The target is a PCRF domain-containing protein, or possibly one domain of it. Its site is a helical surface with a largely nonpolar middle and charged residues around the edges, and a 78-residue minibinder lies across it. The structures and all effects on binding here are a model's plausible guesses, not measurements.

Target sequence: MREQAWERVDPLVARWKKFTMSDDADRVAAVEHSPTPELQRYIKEVDEVRADIDSLVEALEKKYGVFETGDIGADAPPDEGDAHRHRALIALRQAYDETNAEIEDRQLAGEV

Starting binder: MSEKEEAERAFEEAEKAMAEALEILETSDDLKEIRAAVNNAFKAVLKAILLSGMADKAVKLINSSLERHREIVAERRQ

Backbone model:
């Protein structure tokens, strides 16, 4: 029934919010002991963004199943929003990987 | 703020953050600055993808930004 749809808040949104709020308790303590707070904050941000993308892609693919084409829906039909989210997350992952490759290239070119 | 307004605001912030990251990628030689701008933009786009109604627009933003990124890379190597 559609009146219960919002109670089925997209598990991806809920998981993402819990990931950013609750996974830091032990990491916050470790960061406070670190000699380089800026480095620890940077590592945390990189881990969170890339890990968030991967976790969300995996959750969608686990929820709906993946065809050999890479589209979701092999086990259950996705709603239109989740189909768009999966496509967007795959594109974002590609953009993230290409951008990191450029950053690494600049780092190597700037050596000497 | 309504759910629709929150989603529209998040997409606008994602557009702004992506444009800033692309500008920094084009003009900066400070890898720390570039990494921070890129991560900020990707967090903003990720938020927009999760909110109702914005994932389709986010795909278009990502693809156009990737095309611009590739242009910037090609220009800097000349």
């Amino acid at each position: 029934m559609r009146e219960q749809a919002w109670e089925r808040v997209d598990p991806l949104v809920a998981r993402w919010k819990k990931f950013t709020m609750s996974d830091d308790a032990d990491r916050v303590a470790a960061v406070e002991h670190s000699p380089t707070p800026e480095l620890q904050r940077y590592i945390k941000e990189v881990d969170e963004v890339r890990a968030d993308i991967d976790s969300l892609v995996e959750a969608l693919e686990k929820k709906y199943g993946v065809f050999e084409t890479g589209d979701i829906g092999a086990d259950a039909p996705p709603d239109e929003g989740d189909a768009h989210r999966h496509r967007a997350l795959i594109a974002l992952r590609q953009a993230y990987d290409e951008t990191n490759a450029e950053i690494e290239d600049r780092q190597l070119a700037g050596e000497v | 703020m309504s759910e629709k307004e929150e989603a529209e605001r998040a997409f606008e912030e994602a557009e702004k953050a992506m444009a800033e990251a692309l500008e920094i990628l084009e003009t900066s030689d400070d890898l720390k600055e570039i990494r921070a701008a890129v991560n900020n933009a990707f967090k903003a786009v990720l938020k927009a993808i999760l909110l109702s109604g914005m994932a389709d627009k986010a795909v278009k933003l990502i693809n156009s930004s990737l095309e611009r990124h590739r242009e910037i890379v090609a220009e800097r190597r000349q």

Each step mutates the reference, meaning the best binder so far, and is compared with it.

We begin in the binder's second helix with V38→S, replacing a valine that rests against target T99. Does this make the binder stickier? Yes, it is predicted to be stickier, and S38 enters the reference. The serine only grazes T99, while binder H69 now reaches that threonine. Binder L31 gains contact with target R106 as binder L25 and S28 lose it. A smaller side chain may let the helices settle differently.

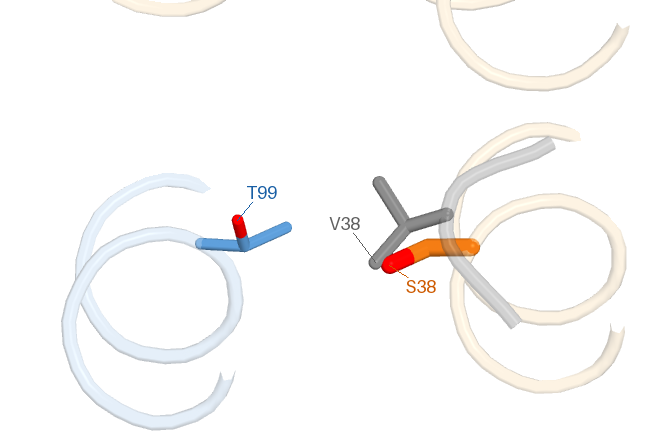
V38→S beside target T99, with the old side chain gray, the new one orange and the target's residues blue. Each close-up shows one of several predicted models, with close polar atoms joined by dashes; a bond that most other predictions lack is treated as absent in the text.

In the same helix, N39→F replaces an asparagine that brushes target D47, V49 and Y96, and V45→F a valine touching target L92. Does the pair help or hurt? It hurts predicted binding. F39 meets target E45, V46 and V49, and F45 keeps L92, but binder K43 and H69 lose target V49 and E102, respectively. Either ring may crowd the interface.

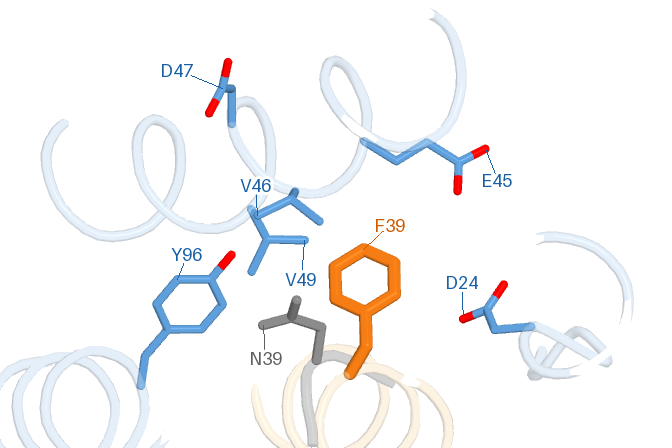
N39→F among target E45, V46, V49 and Y96.

Binder F42 lies against target V49, L92, A95, Y96 and T99, while I62, in the third helix, touches target A91 and L92. Do F42→W and I62→W together favour or disfavour binding? They strongly disfavour it in the model, which can no longer place the binder reliably. Perhaps there is too little room around L92 for one or both tryptophans.

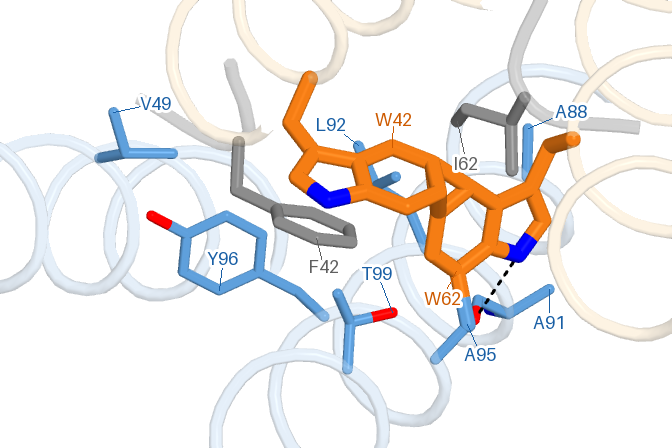
F42→W and I62→W around target A91, L92, A95 and Y96.

Along the third helix, L66 touches target A95 and E98, and H69 touches target T99 and E102. Is L66→R with H69→F an improvement or a regression? A predicted improvement, and both join the reference. R66 keeps A95, hydrogen-bonds to target Q94 and forms a salt bridge with E98, while F69 spreads over E98, T99 and E102. Binder L25 also recovers target R106. A positive charge plausibly suits this acidic stretch, though the ring could equally account for the gain.

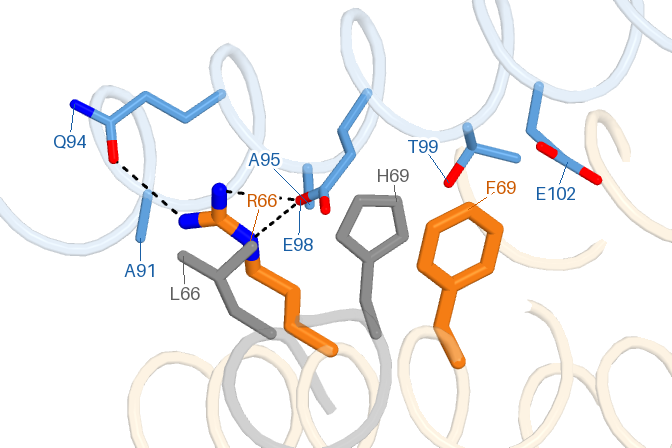
L66→R and H69→F facing target Q94, E98, T99 and E102.

L25, in the first helix, leans on target R106 and shares a backbone hydrogen bond with it. L46, in the second, touches target W16, I53 and L92. Does combining L25→V and L46→W enhance binding? No, computed binding falls sharply. V25 hardly reaches R106, and W46 trades I53 and L92 for target V49, D52 and L56. The valine may be too short, the tryptophan too bulky, or both.

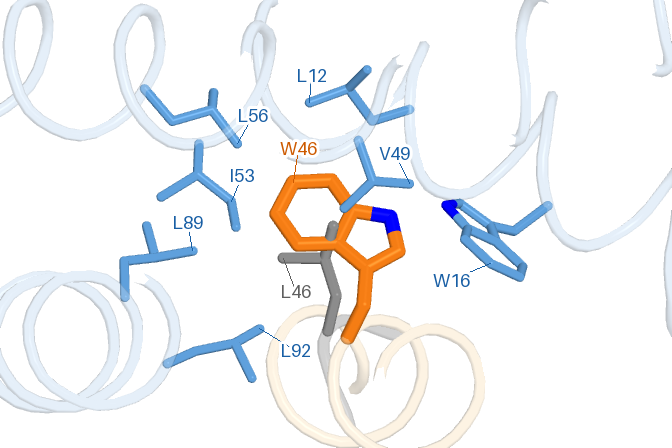
L46→W near target W16, I53, L56 and L92.

Now take F42→H alone, where the phenylalanine contacts target L92, A95, Y96 and T99. Would you expect it to improve, impair or maintain binding? It is expected to impair it. Histidine keeps the other neighbours but loses A95, and binder L25 lets go of target R106. A smaller, more polar ring probably fills this mostly nonpolar patch less well.

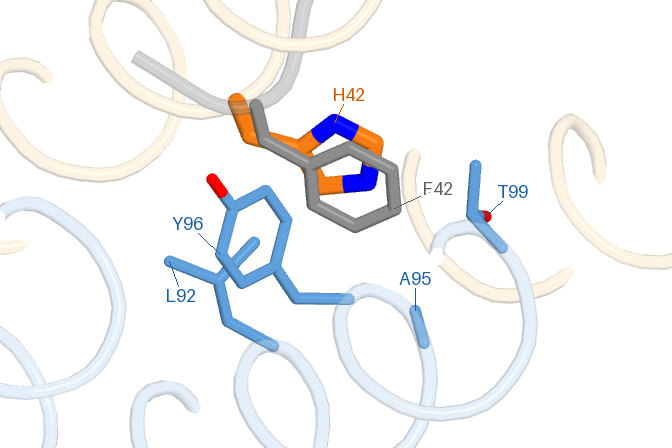
F42→H against target L92, A95, Y96 and T99.

The next step pairs L46→V, at the leucine touching target W16, I53 and L92, with K47→Y, at a lysine that skims target W16, K17 and T20. Is this binder stickier? No, it is predicted to be far less sticky. Y47 finds target V13 and K17, but V46 loses L92, and binder R66 loses its hydrogen bond to target Q94. Shortening the leucine may leave a gap, although the tyrosine could share the blame.

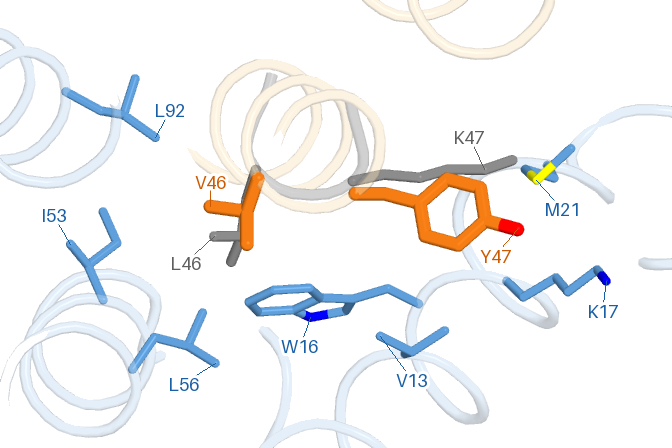
L46→V and K47→Y near target V13, W16, K17, I53 and L92.

Suppose only that leucine changes, with the same contacts at stake. Does L46→Q help or hurt? It hurts, by the model's estimate. Glutamine touches target L56 in place of W16, I53 and L92. Tryptophan, valine and glutamine all lose L92, which suggests that leucine's shape matters here along with its oiliness.

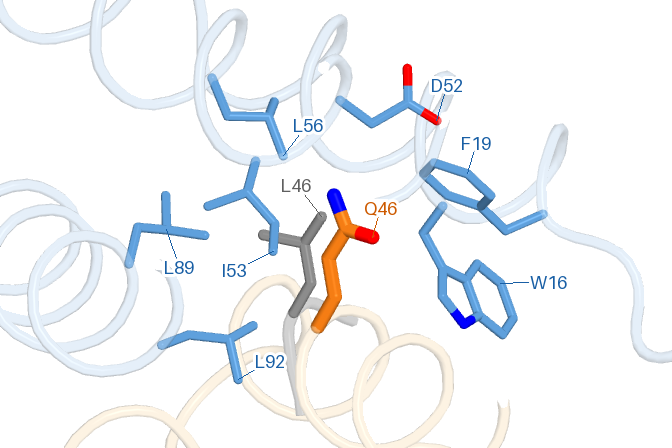
L46→Q among target W16, I53, L56 and L92.

Binder L25 holds target R106, and L31, early in the second helix, touches target R106 and Q107. Do L25→M and L31→R favour or disfavour binding? Together they disfavour it in the prediction. The binder shifts, leaving M25 just within reach of target T99 and R31 against target I103. Binder R35 gains a salt bridge to target E104 but loses its hydrogen bond to Q107. Repulsion between the new arginine and R106 may contribute.

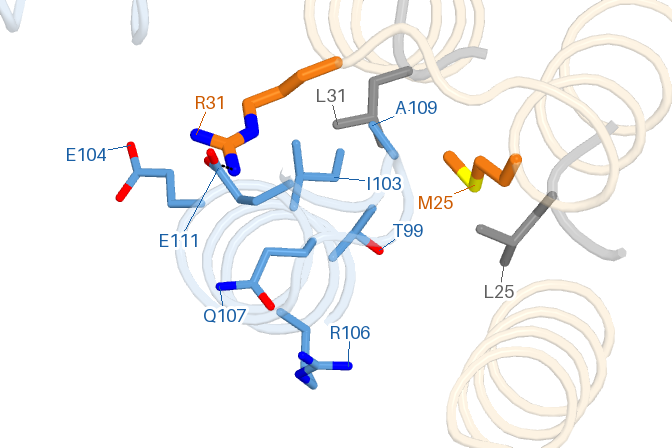
L25→M and L31→R near target T99, I103, R106 and Q107.

Early in the third helix, little A55 sits against target H84 and R85. Is A55→H an improvement or a regression? A predicted regression. Histidine keeps both neighbours and adds a hydrogen bond to R85, yet at the far end binder L25 loses target R106. Extra bulk may tilt the binder, so a new hydrogen bond need not bring a net gain.

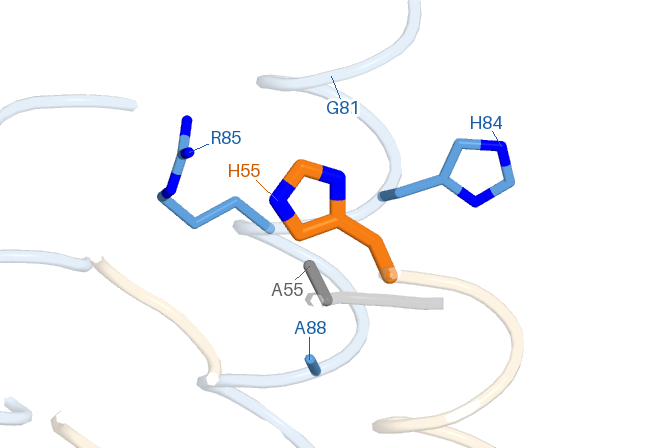
A55→H beside target G81, H84, R85 and A88.

Late in the second helix, L50 touches target V13 and L56 and has a backbone hydrogen bond with target R85. Does L50→F enhance binding? No, it reduces modelled binding. The phenylalanine retains L56 and the hydrogen bond, and swaps V13 for packing against target R85 and L89. These contacts do not explain the decline.

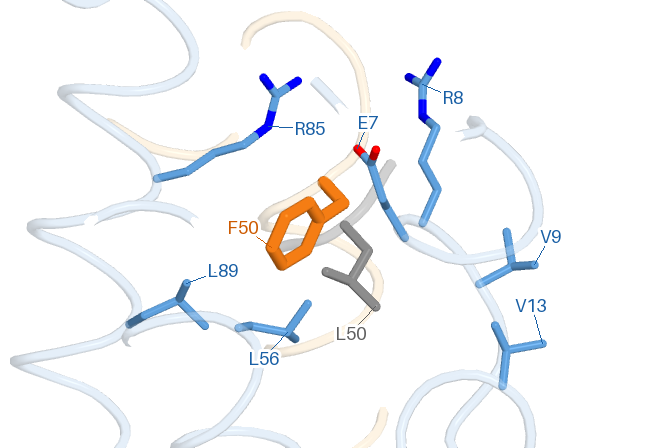
L50→F near target V13, L56, R85 and L89.

Return to binder R66, which touches target A95, hydrogen-bonds to Q94 and pairs with E98. Should R66→G improve, impair or maintain binding? It likely impairs it, according to the model. Glycine makes no lasting contact, and the binder shifts, loosening its third helix from target H84, R85 and R87. Both the missing side chain and glycine's tendency to destabilize helices could matter.

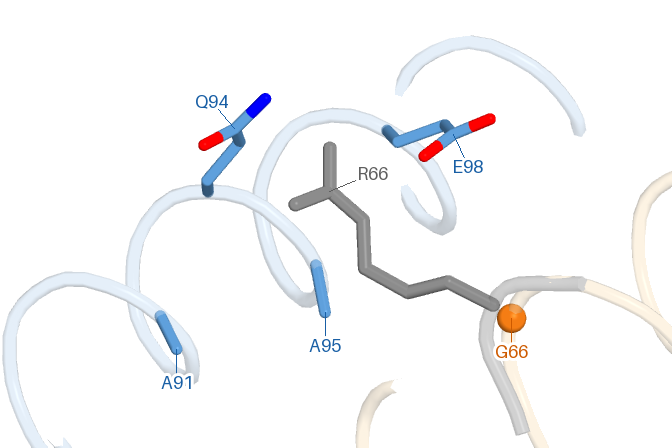
R66→G opposite target A91, Q94, A95 and E98.

Now R66→K changes that same arginine, alongside N39→Q, at an asparagine that currently touches target Y42 and hydrogen-bonds to E45 and Y96. Do they make the binder stickier? Yes, stickier in the prediction, and both pass into the reference. Q39 lies against all of those residues, keeping the hydrogen bond to Y96. K66 retains target A95 and the hydrogen bond to Q94 but drops the E98 salt bridge, and binder R35 gains target L39. Better packing may outweigh the lost polar bonds, though neither mutation can be credited alone.

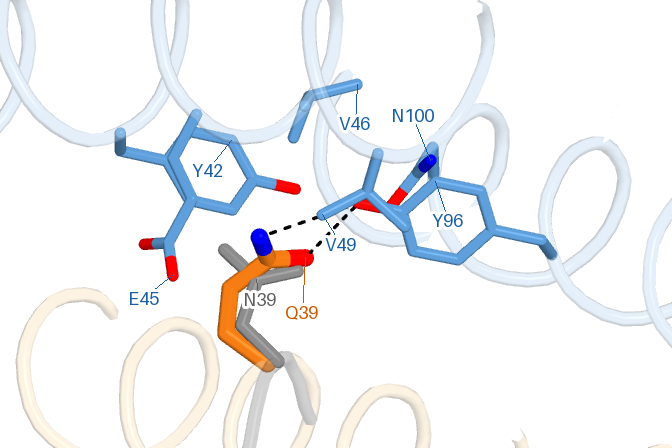
N39→Q among target Y42, E45 and Y96.

At opposite ends of the interface, binder L31 touches target R106 and Q107, and binder A55 touches target H84 and R85. Do L31→K and A55→K help or hurt? They hurt predicted binding badly, and no dependable bound arrangement emerges. Each lysine would sit near a target arginine, so charge repulsion is a reasonable suspicion.

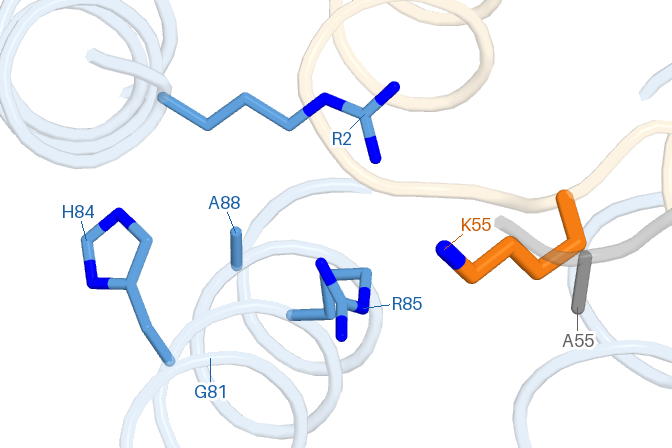
A55→K near target H84, R85 and A88.

Consider F42→H in the current reference, where the phenylalanine still contacts target L92, A95, Y96 and T99. Does it favour or disfavour binding here? It strongly disfavours computed binding. Histidine loses both A95 and T99, and binder R35 parts from target E38, L39 and Y42. A poor fit at the centre seems to spread along the helix.

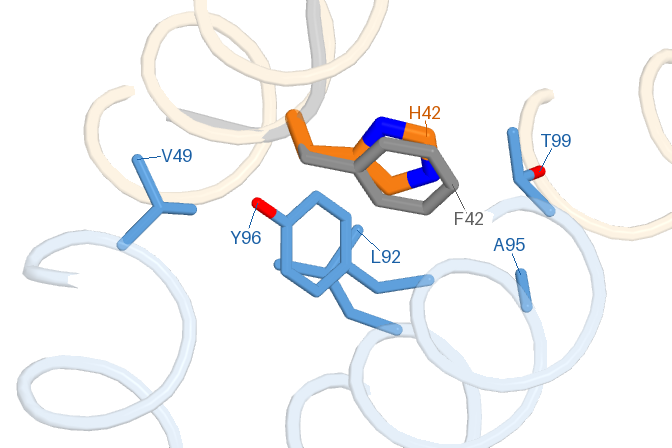
F42→H near target L92, A95, Y96 and T99, with the old binder laid onto the new pose.

What if that same F42→H comes with L50→D, replacing a leucine that touches target L56: improvement or regression? A large predicted regression. H42 again holds only target L92 and Y96, while D50 keeps the backbone hydrogen bond with target R85 but loses L56. Aspartate is probably a poor partner for that leucine, but F42→H already causes a large drop alone, so its share is unclear.

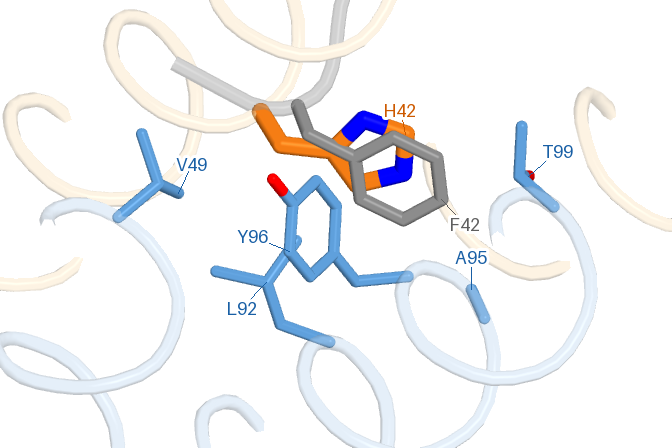
F42→H beside target V49, L92, A95, Y96 and T99.

The best design therefore carries V38→S, N39→Q, L66→K and H69→F, and is predicted to bind far better than the starting binder.

Final binder: MSEKEEAERAFEEAEKAMAEALEILETSDDLKEIRAASQNAFKAVLKAILLSGMADKAVKLINSSKERFREIVAERRQ

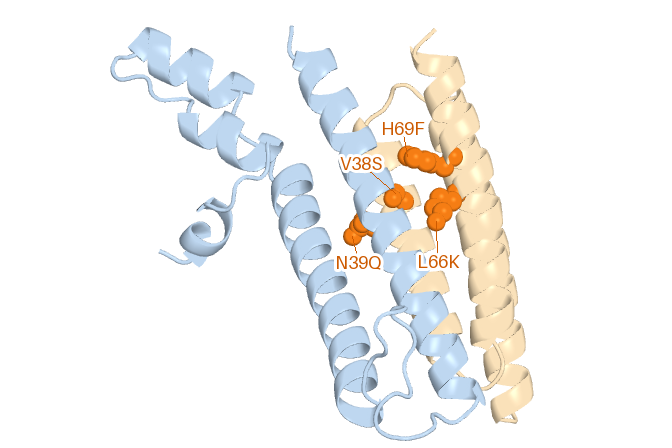
The whole final complex, with the target pale blue, the binder pale orange and side chains that differ from the start as orange spheres.

So what does this target want? The predictions favour a snug nonpolar centre, with binder F42, V45, L46, I49 and I62 gathered around target L92, and binder L50 against target L56. Single mutations support phenylalanine at 42 and leucine at 46 and 50.

Around that centre, they favour small residues at binder positions 38 and 55, and a long, positive side chain at 66 that reaches target Q94. Glutamine at 39, facing target Y96, and phenylalanine at 69, over target T99 and E102, are favoured too, though only as members of pairs. The best design also keeps L25 and L31 beside target R106, and uses R35, K43, R70 and R77 to pair with the target's acidic residues.

The predictions argue against polar replacements at 42 or 46 and glycine at 66. Less certainly, since those mutations come in pairs, they also discourage bigger rings in the centre and new positive charges beside target R85 or R106.